# Fitting a nanobody to a probable Fe(2+)-trafficking protein

The site on this probable Fe(2+)-trafficking protein from Pseudomonadota poses a problem of mixed chemistry. Its helices set polar side chains beside hydrophobic ones, while its loops offer prolines, a phenylalanine and a methionine, with arginines nearby. A binder has to cover the greasy patches without stranding the polar groups among them.

Target sequence: MSRTVFCRKHQQELEGLERPPFPGPAGEDVFNNISRQAWDEWTAHQTRLINEKRLNTMDKEARKYLTEQRTKFLSGDDYDKAEGYVPEKN

Starting nanobody (VHH): QVQLQESGGGLVQAGGSLRLSCAASGGIFRLYDMAWFRQAPGKAREFAAGISGSDGSTDYEDSVKGRFTISRDNAKNTMYLQMNSLKPEDTAVYYCAAGTSIDTDNLGYEGAYNYWGKGTQVTVSS

Modelled complex:
Amino acid sequence: MSRTVFCRKHQQELEGLERPPFPGPAGEDVFNNISRQAWDEWTAHQTRLINEKRLNTMDKEARKYLTEQRTKFLSGDDYDKAEGYVPEKN
Amino acid sequence: QVQLQESGGGLVQAGGSLRLSCAASGGIFRLYDMAWFRQAPGKAREFAAGISGSDGSTDYEDSVKGRFTISRDNAKNTMYLQMNSLKPEDTAVYYCAAGTSIDTDNLGYEGAYNYWGKGTQVTVSS
Repeated sequence: MSRTVFCRKHQQELEGLERPPFPGPAGEDVFNNISRQAWDEWTAHQTRLINEKRLNTMDKEARKYLTEQRTKFLSGDDYDKAEGYVPEKN
Repeated sequence: QVQLQESGGGLVQAGGSLRLSCAASGGIFRLYDMAWFRQAPGKAREFAAGISGSDGSTDYEDSVKGRFTISRDNAKNTMYLQMNSLKPEDTAVYYCAAGTSIDTDNLGYEGAYNYWGKGTQVTVSS
């Protein structure tokens, strides 16, 4: 069994990531507080947002949008799922 | 869900060449940063080569620069590693990895990759 964390998103002890998914305080926060399951769910969702909205990930506005969406998705609130905020179209 | 399958490994004499392939299914291939990591017996897994999904830029571990070339074919959902001038120290299991990250430019950062293949063995005899 890999390391476990108390996952903020799913509110239970779950398998954690083996290392921060990116450097810096935000990456450390994910490492300590977000399960592998929640992180994989987020990255799949991020990919769909990029494709559906035709985002250029080198664009600062697109990166800001995606960072804001990550915060909402991982907040422990299930409102994105219940609210249906993820755009259905490009 | 992205699935990755490596192929092209095998036994080769020192000085020889191999071409590894990594076929991806699921997800949206063109959006992924892709990389090859390798793990020699008794050693930690280390970065070998990476290629960005956003601009196609590449990066290589110093010991393989000039000998290995990473490339991708988005129409075939496949990444390749051309390995020339192989040395016995290149002997390892080679893993294909994929991820999407907007928070690091370092293609060699293992934590940025969500999806991994099972690996293909490369053995270089002297």

Residues are numbered sequentially along each chain, not by an antibody scheme. All structures and binding changes here are computed, and none is measured at the bench. Each design is made from, and compared with, the baseline, meaning the best design so far.

## 1. Asn114 to Tyr

Asn114, in the nanobody's CDR3, hydrogen-bonds to the target's Asp40 and Thr43 and rests against the latter. With Tyr here, the nanobody is predicted to bind less strongly than the baseline. The ring only grazes target Arg36 and Asp40, and both hydrogen bonds are gone. A short amide probably suits this polar spot better, and Asn stays.

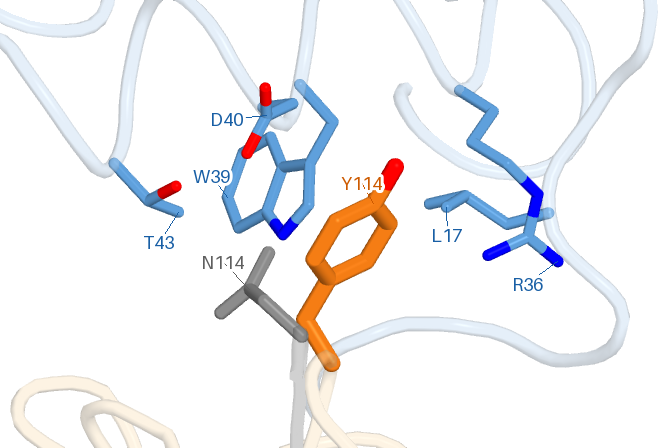
Asn114 to Tyr near target Arg36, Asp40 and Thr43, with the old side chain gray, the new one orange and target residues blue. Each close-up shows one of several predicted models, with close polar atoms joined by dashes; the text goes by what most predictions agree on, which may be fewer bonds.

## 2. Tyr109 to Leu

Tyr109 in CDR3 lies on the target's Pro20, Pro21 and Phe22 and hydrogen-bonds to the Pro20 backbone. Leu hurts predicted binding badly, and the complex has no reliable pose. Aromatic rings stack well on prolines, and Leu offers neither a ring nor a hydroxyl, which likely explains the loss. We keep Tyr.

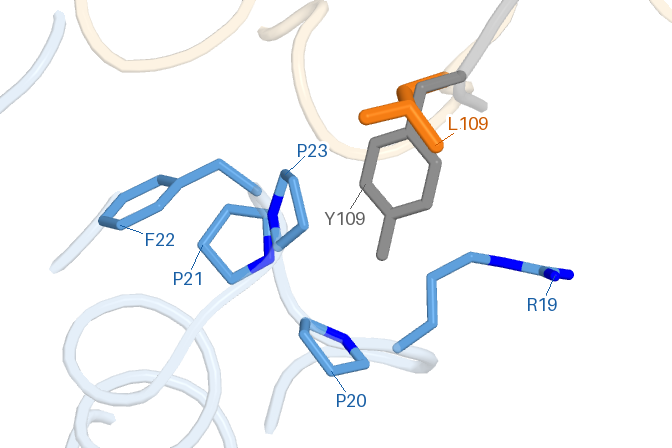
Tyr109 to Leu beside the target loop from Arg19 to Pro23.

## 3. Arg30 to Met, Asp105 to Glu and Asn114 to Arg

Arg30 in CDR1 hydrogen-bonds to target Asn51. In CDR3, Asp105 brushes target Arg63, and Asn114 bonds to target Asp40 and Thr43. Versus the baseline, this design is expected to bind far worse, and it is dropped. It cannot be placed with confidence. Two hydrogen-bonding side chains are replaced at once, but the blame cannot be apportioned.

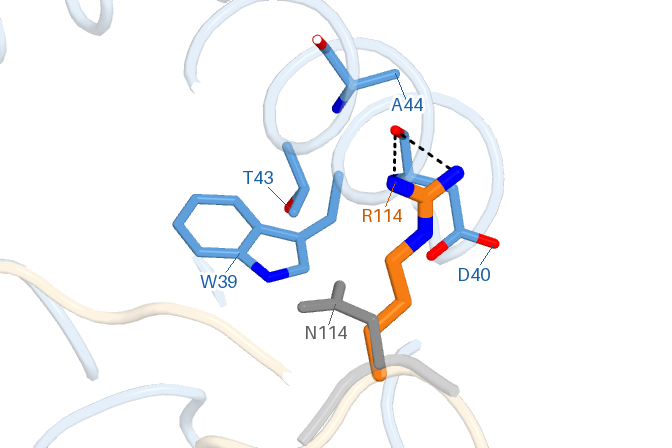
Asn114 to Arg with target Trp39, Asp40, Thr43 and Ala44.

## 4. Thr100 to Leu

Thr100 in CDR3 hydrogen-bonds to the target's Gln46 and Thr47, with an additional backbone bond to Gln46. With Leu, predicted affinity improves over the baseline. Those bonds give way to packing against target Gln46 and Ile50, and the nanobody's Thr104 settles onto target Pro23. Covering nonpolar helix surface seems worth more here than hydrogen bonds that water could also supply. Leu100 joins the baseline.

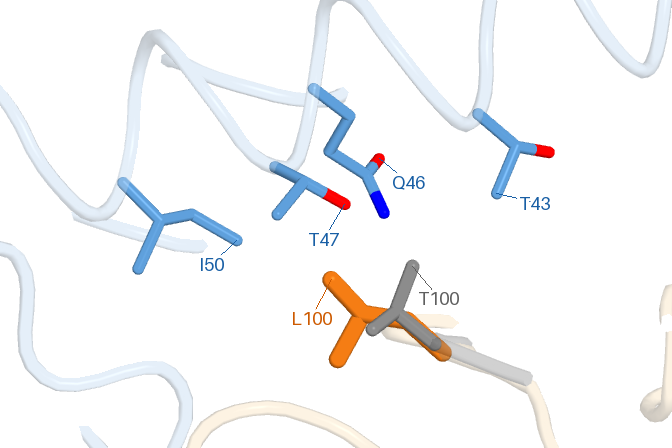
Thr100 to Leu among target Thr43, Gln46, Thr47 and Ile50.

## 5. Tyr32 to Arg

Tyr32 in CDR1 hydrogen-bonds to target Thr47. In the model, the Arg variant looks like a much worse binder than the baseline. Arg finds no lasting partner, and the nanobody's Asn114 stops packing on target Thr43, although Leu100 gains contact with target Thr47. A flexible, charged chain is presumably a poor stand-in for a rigid ring here, so Tyr remains.

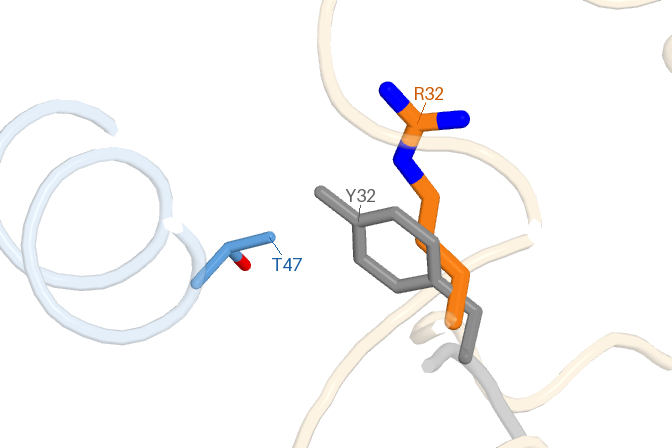
Tyr32 to Arg next to target Thr47.

## 6. Leu31 to Ile, Tyr32 to Phe and Gly53 to Trp

In CDR1, Leu31 sits against target Thr47 and Ile50, and Tyr32 bonds to Thr47. Gly53 in CDR2 has no stable contact. The variant is computed to bind less strongly than the baseline and is set aside. Ile31 keeps both partners, Phe32 hardly reaches Thr47, and Trp53 engages nothing consistently. The nanobody's Asn114 also loses its bond to target Asp40. The missing hydroxyl or the added bulk could be responsible, but neither is isolated.

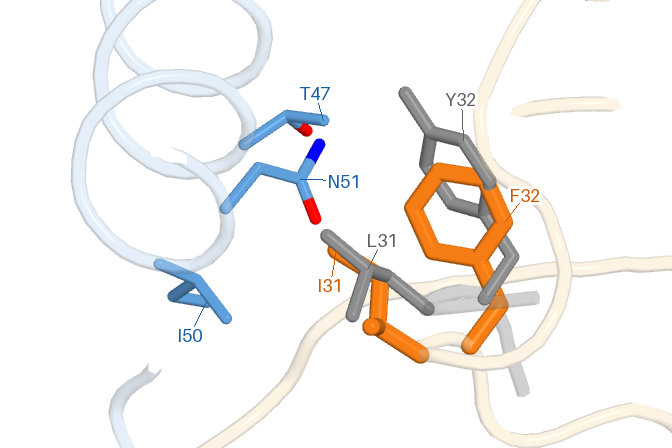
Leu31 to Ile and Tyr32 to Phe against target Thr47, Ile50 and Asn51.

## 7. Arg30 to Phe, Ile102 to Phe and Asp103 to Lys

Arg30 bonds to target Asn51. In CDR3, Ile102 nestles among target Thr57, Arg63 and Leu66, while Asp103 touches target Phe22 and forms a salt bridge with Arg70. Together the substitutions do severe harm to predicted binding, leaving no trustworthy pose. Lys103 would face a like charge and Phe102 might crowd its niche, though either explanation is conjecture. None is kept.

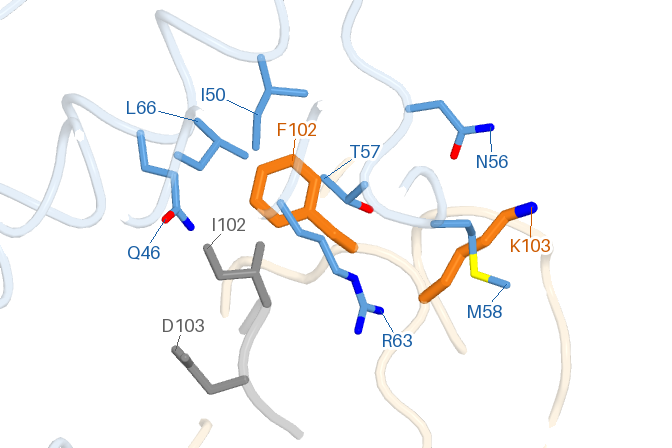
Ile102 to Phe and Asp103 to Lys, laid onto the earlier design's pose, near target Thr57, Arg63 and Leu66.

## 8. Ile28 to Val

Ile28 in CDR1 leans on the target's Thr47 and Asn51. Versus the baseline, the Val variant is predicted to bind about equally well. Val reaches the same two residues, with small packing shifts elsewhere, so the extra carbon of Ile seems to contribute little. The baseline keeps Ile.

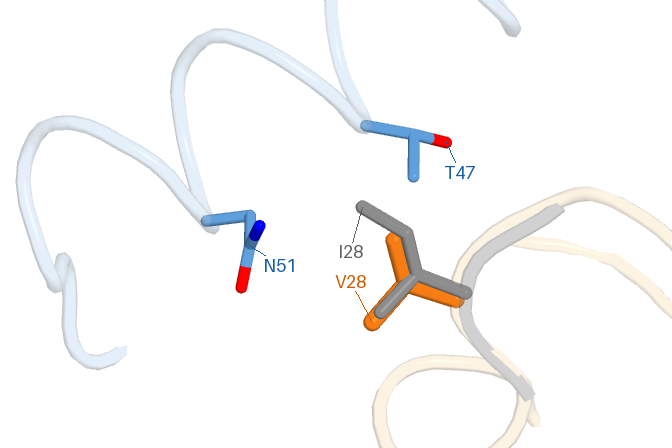
Ile28 to Val beside target Thr47 and Asn51.

## 9. Leu31 to Ala, Asp103 to Val and Gly111 to Arg

Leu31 covers target Thr47 and Ile50, Asp103 meets target Phe22 and Arg70, and Gly111 in CDR3 skims target Arg19, Pro20 and Pro21. Computed affinity falls far below the baseline, and the design is discarded. No dependable pose emerges. Reduced packing, a lost salt bridge and a positive charge near target Arg19 are all plausible causes.

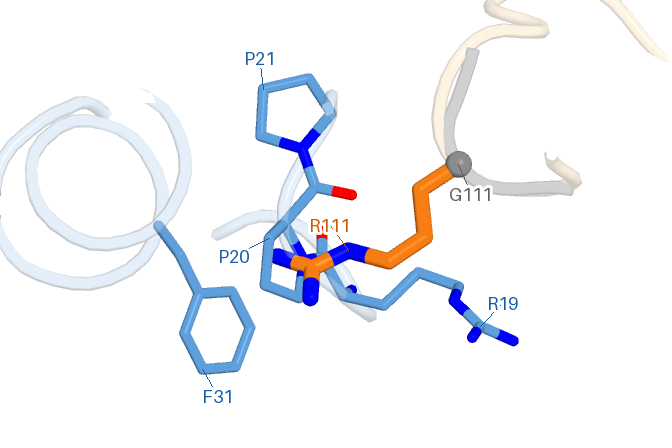
Gly111 to Arg, laid onto the earlier design's pose, near target Arg19, Pro20 and Pro21.

## 10. Leu31 to Ile

Leu31, which contacts target Thr47 and Ile50, now changes alone. The Ile variant looks like a better binder than the baseline in the prediction. Ile adds target Asn51 to those partners, and the nanobody's Tyr32 now packs against Thr47. Branching closer to the backbone apparently fits this helix face better, which suggests that the loss in design 6 involved its other substitutions. Ile31 is carried forward.

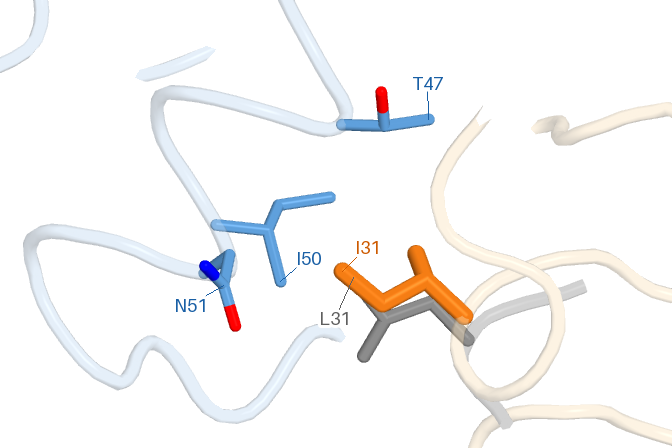
Leu31 to Ile with target Thr47, Ile50 and Asn51.

## 11. Ser101 to Trp

Ser101 in CDR3 makes only glancing contact with target Phe22. With Trp, the nanobody is expected to bind far less strongly than the baseline. The indole merely brushes target Arg63, and the contacts do not explain so large a drop. Perhaps the loop cannot accommodate such bulk. Ser stays.

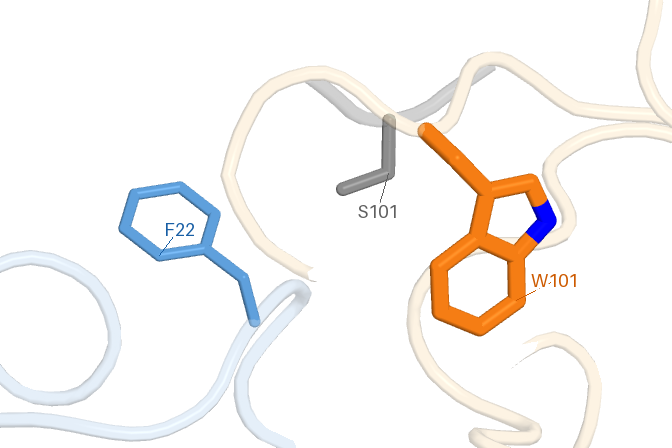
Ser101 to Trp near target Phe22.

## 12. Thr104 to Gly

Thr104 in CDR3 rests on target Pro23. Removing its side chain hurts predicted binding. Gly holds no persistent contact, and the nanobody's Glu110 stops packing on target Arg19. New contacts from Tyr32 to target Thr47 and from Ile102 to target Thr67 do not compensate. Thr probably both covers the proline and steadies CDR3, and it is retained.

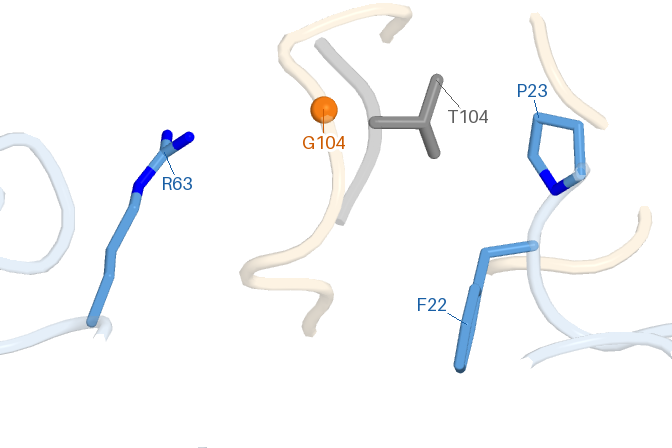
Thr104 to Gly with target Phe22, Pro23 and Arg63.

## 13. Arg30 to Tyr, Ser52 to Arg and Ser54 to Ala

Arg30 hydrogen-bonds to target Asn51. In CDR2, Ser52 has no regular partner and Ser54 touches target Met58. Versus the baseline, this design is modelled to bind better. Tyr30 preserves the bond to Asn51, and both Arg52 and Ala54 lie against Met58. The nanobody's Ile102 gains packing on target Thr67 but loses a backbone bond to target Arg63. Fuller coverage of the methionine is a reasonable explanation, though no single substitution can take the credit. All three enter the baseline.

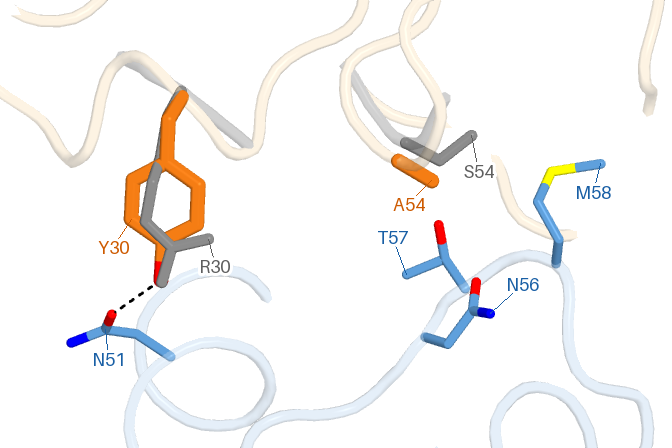
Ser54 to Ala and Arg30 to Tyr with target Asn51, Asn56, Thr57 and Met58.

## 14. Ile28 to Leu, Asp103 to Trp and Asn114 to His

Ile28 now contacts target Thr47, Arg48 and Asn51. Asp103 touches target Phe22 and pairs with Arg70, and Asn114 bonds to target Asp40 and Thr43. Predicted affinity is greatly diminished, so the baseline stands. Leu28 loses Arg48, Trp103 spreads over target Phe22, Leu66, Thr67 and Arg70, and His114 lies on target Trp39 and Thr43. The salt bridge and the hydrogen bonds at 114 are gone, and the added packing apparently cannot offset the combined losses.

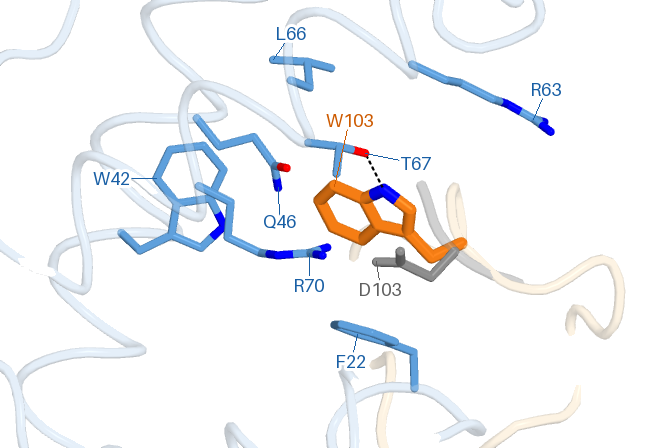
Asp103 to Trp among target Phe22, Leu66, Thr67 and Arg70.

## 15. Arg52 to Lys

Arg52 in CDR2 lies along target Met58. The Lys variant looks neither better nor worse than the baseline in predicted binding. Lys keeps that contact, and its charge comes near target Arg63 without evident cost. The long aliphatic stem common to both residues may be what counts. Arg stays.

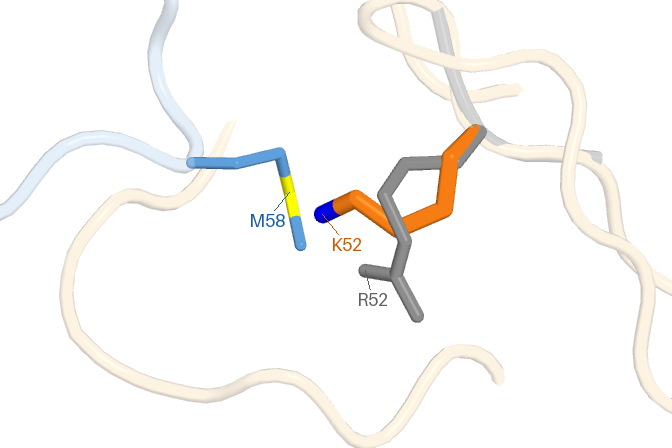
Arg52 to Lys beside target Met58.

## 16. Glu110 to Asp

Glu110 in CDR3 packs against target Arg19 and forms a salt bridge with it. The Asp variant is computed to bind about as strongly as the baseline. Both interactions survive, presumably because the flexible arginine can meet either length of acid. Glu is kept.

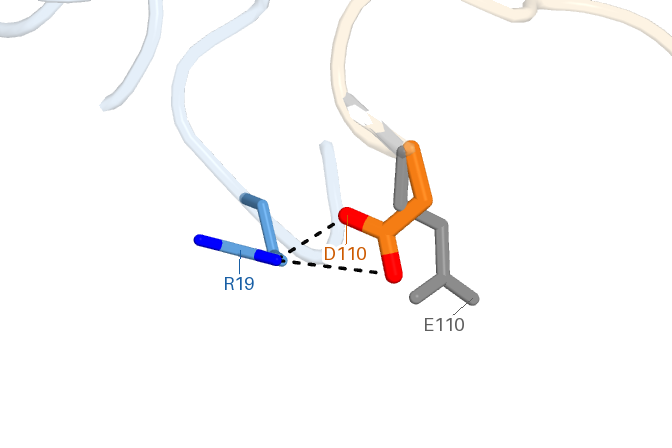
Glu110 to Asp with target Arg19.

## 17. Ile31 to Phe, Tyr32 to Phe and Tyr115 to Ile

Ile31 contacts target Thr47, Ile50 and Asn51, Tyr32 rests on Thr47, and Tyr115 in CDR3 grazes target Asp40. This combination weakens predicted binding and is not adopted. Both phenylalanines keep the old partners, while Ile115 has no steady one. The nanobody's Ile28 slips off target Thr47 and Arg48, and Leu100 shifts from target Gln46 to Thr47 and Ile50. A larger residue at 31 may displace its neighbours, but the three effects cannot be separated.

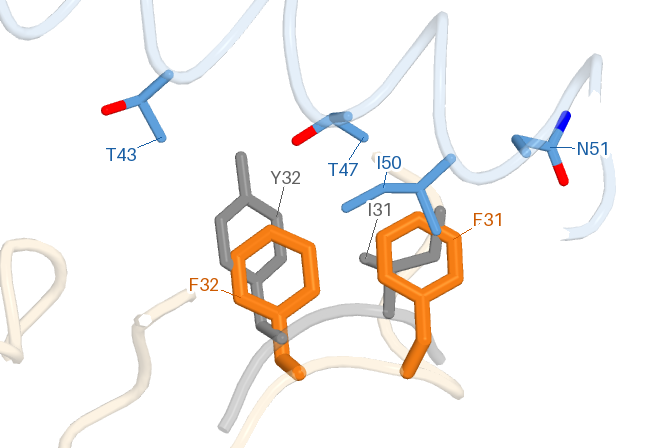
Ile31 to Phe and Tyr32 to Phe near target Thr47, Ile50 and Asn51.

## 18. Asp103 to Tyr

Asp103 touches target Phe22 and forms the salt bridge with Arg70. Versus the baseline, the Tyr variant is predicted to bind worse. The ring only skims target Leu66, Thr67 and Arg70. The nanobody's Ile102 and Thr104 also lose their packing on target Thr67 and Pro23, respectively. This single substitution supports a need for the acid, consistent with the combinations containing Lys, Val or Trp here. Asp stays.

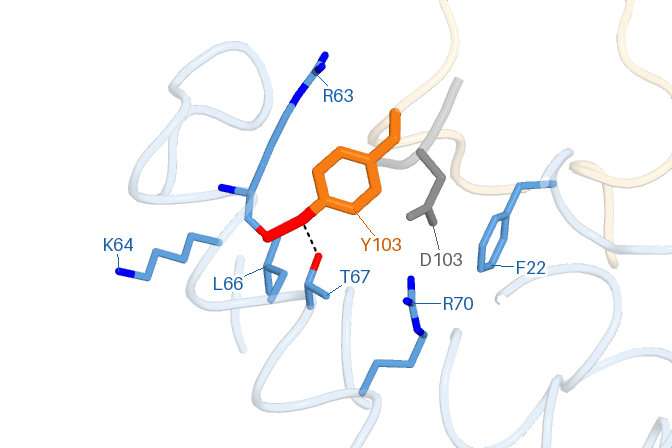
Asp103 to Tyr with target Phe22, Leu66, Thr67 and Arg70.

## What this target wants from a binder

The best design overall is design 13, which carries Arg30 to Tyr, Leu31 to Ile, Ser52 to Arg, Ser54 to Ala and Thr100 to Leu. It is predicted to bind far better than the starting nanobody, with a confidently modelled interface.

Its sequence: QVQLQESGGGLVQAGGSLRLSCAASGGIFYIYDMAWFRQAPGKAREFAAGIRGADGSTDYEDSVKGRFTISRDNAKNTMYLQMNSLKPEDTAVYYCAAGLSIDTDNLGYEGAYNYWGKGTQVTVSS

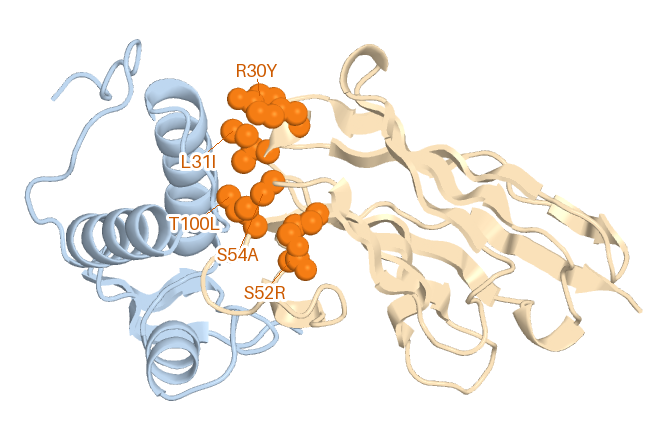
The whole final complex, with the target pale blue, the binder pale orange and side chains that differ from the start as orange spheres.

Along the target helix from Gln46 to Asn51, the predictions favor aliphatic packing, with Leu at nanobody position 100, Ile at 31 and Ile or Val at 28. Tyr32 rests on this helix, and Tyr30 hydrogen-bonds to it. Target Met58 is covered by Arg or Lys at 52 alongside Ala54, although the gain from positions 30, 52 and 54 is seen only jointly.

In CDR3, the predictions favor Tyr109 and Thr104 against the target's proline-rich loop, and the small polar Asn114 against target Asp40 and Thr43. Ile102 fills the niche by target Thr57, Arg63, Leu66 and Thr67, but is never varied alone. The target's arginines are met by nanobody acids: Asp103 for Arg70, Glu or Asp at 110 for Arg19 and, in the final model, Asp105 for Arg63.

The predictions argue against Leu at 109, Arg at 32, Gly at 104 and Trp at 101. They also disfavor trading Asp103 or Asn114 for an aromatic ring, since larger side chains there do not appear to repay the polar interactions they remove.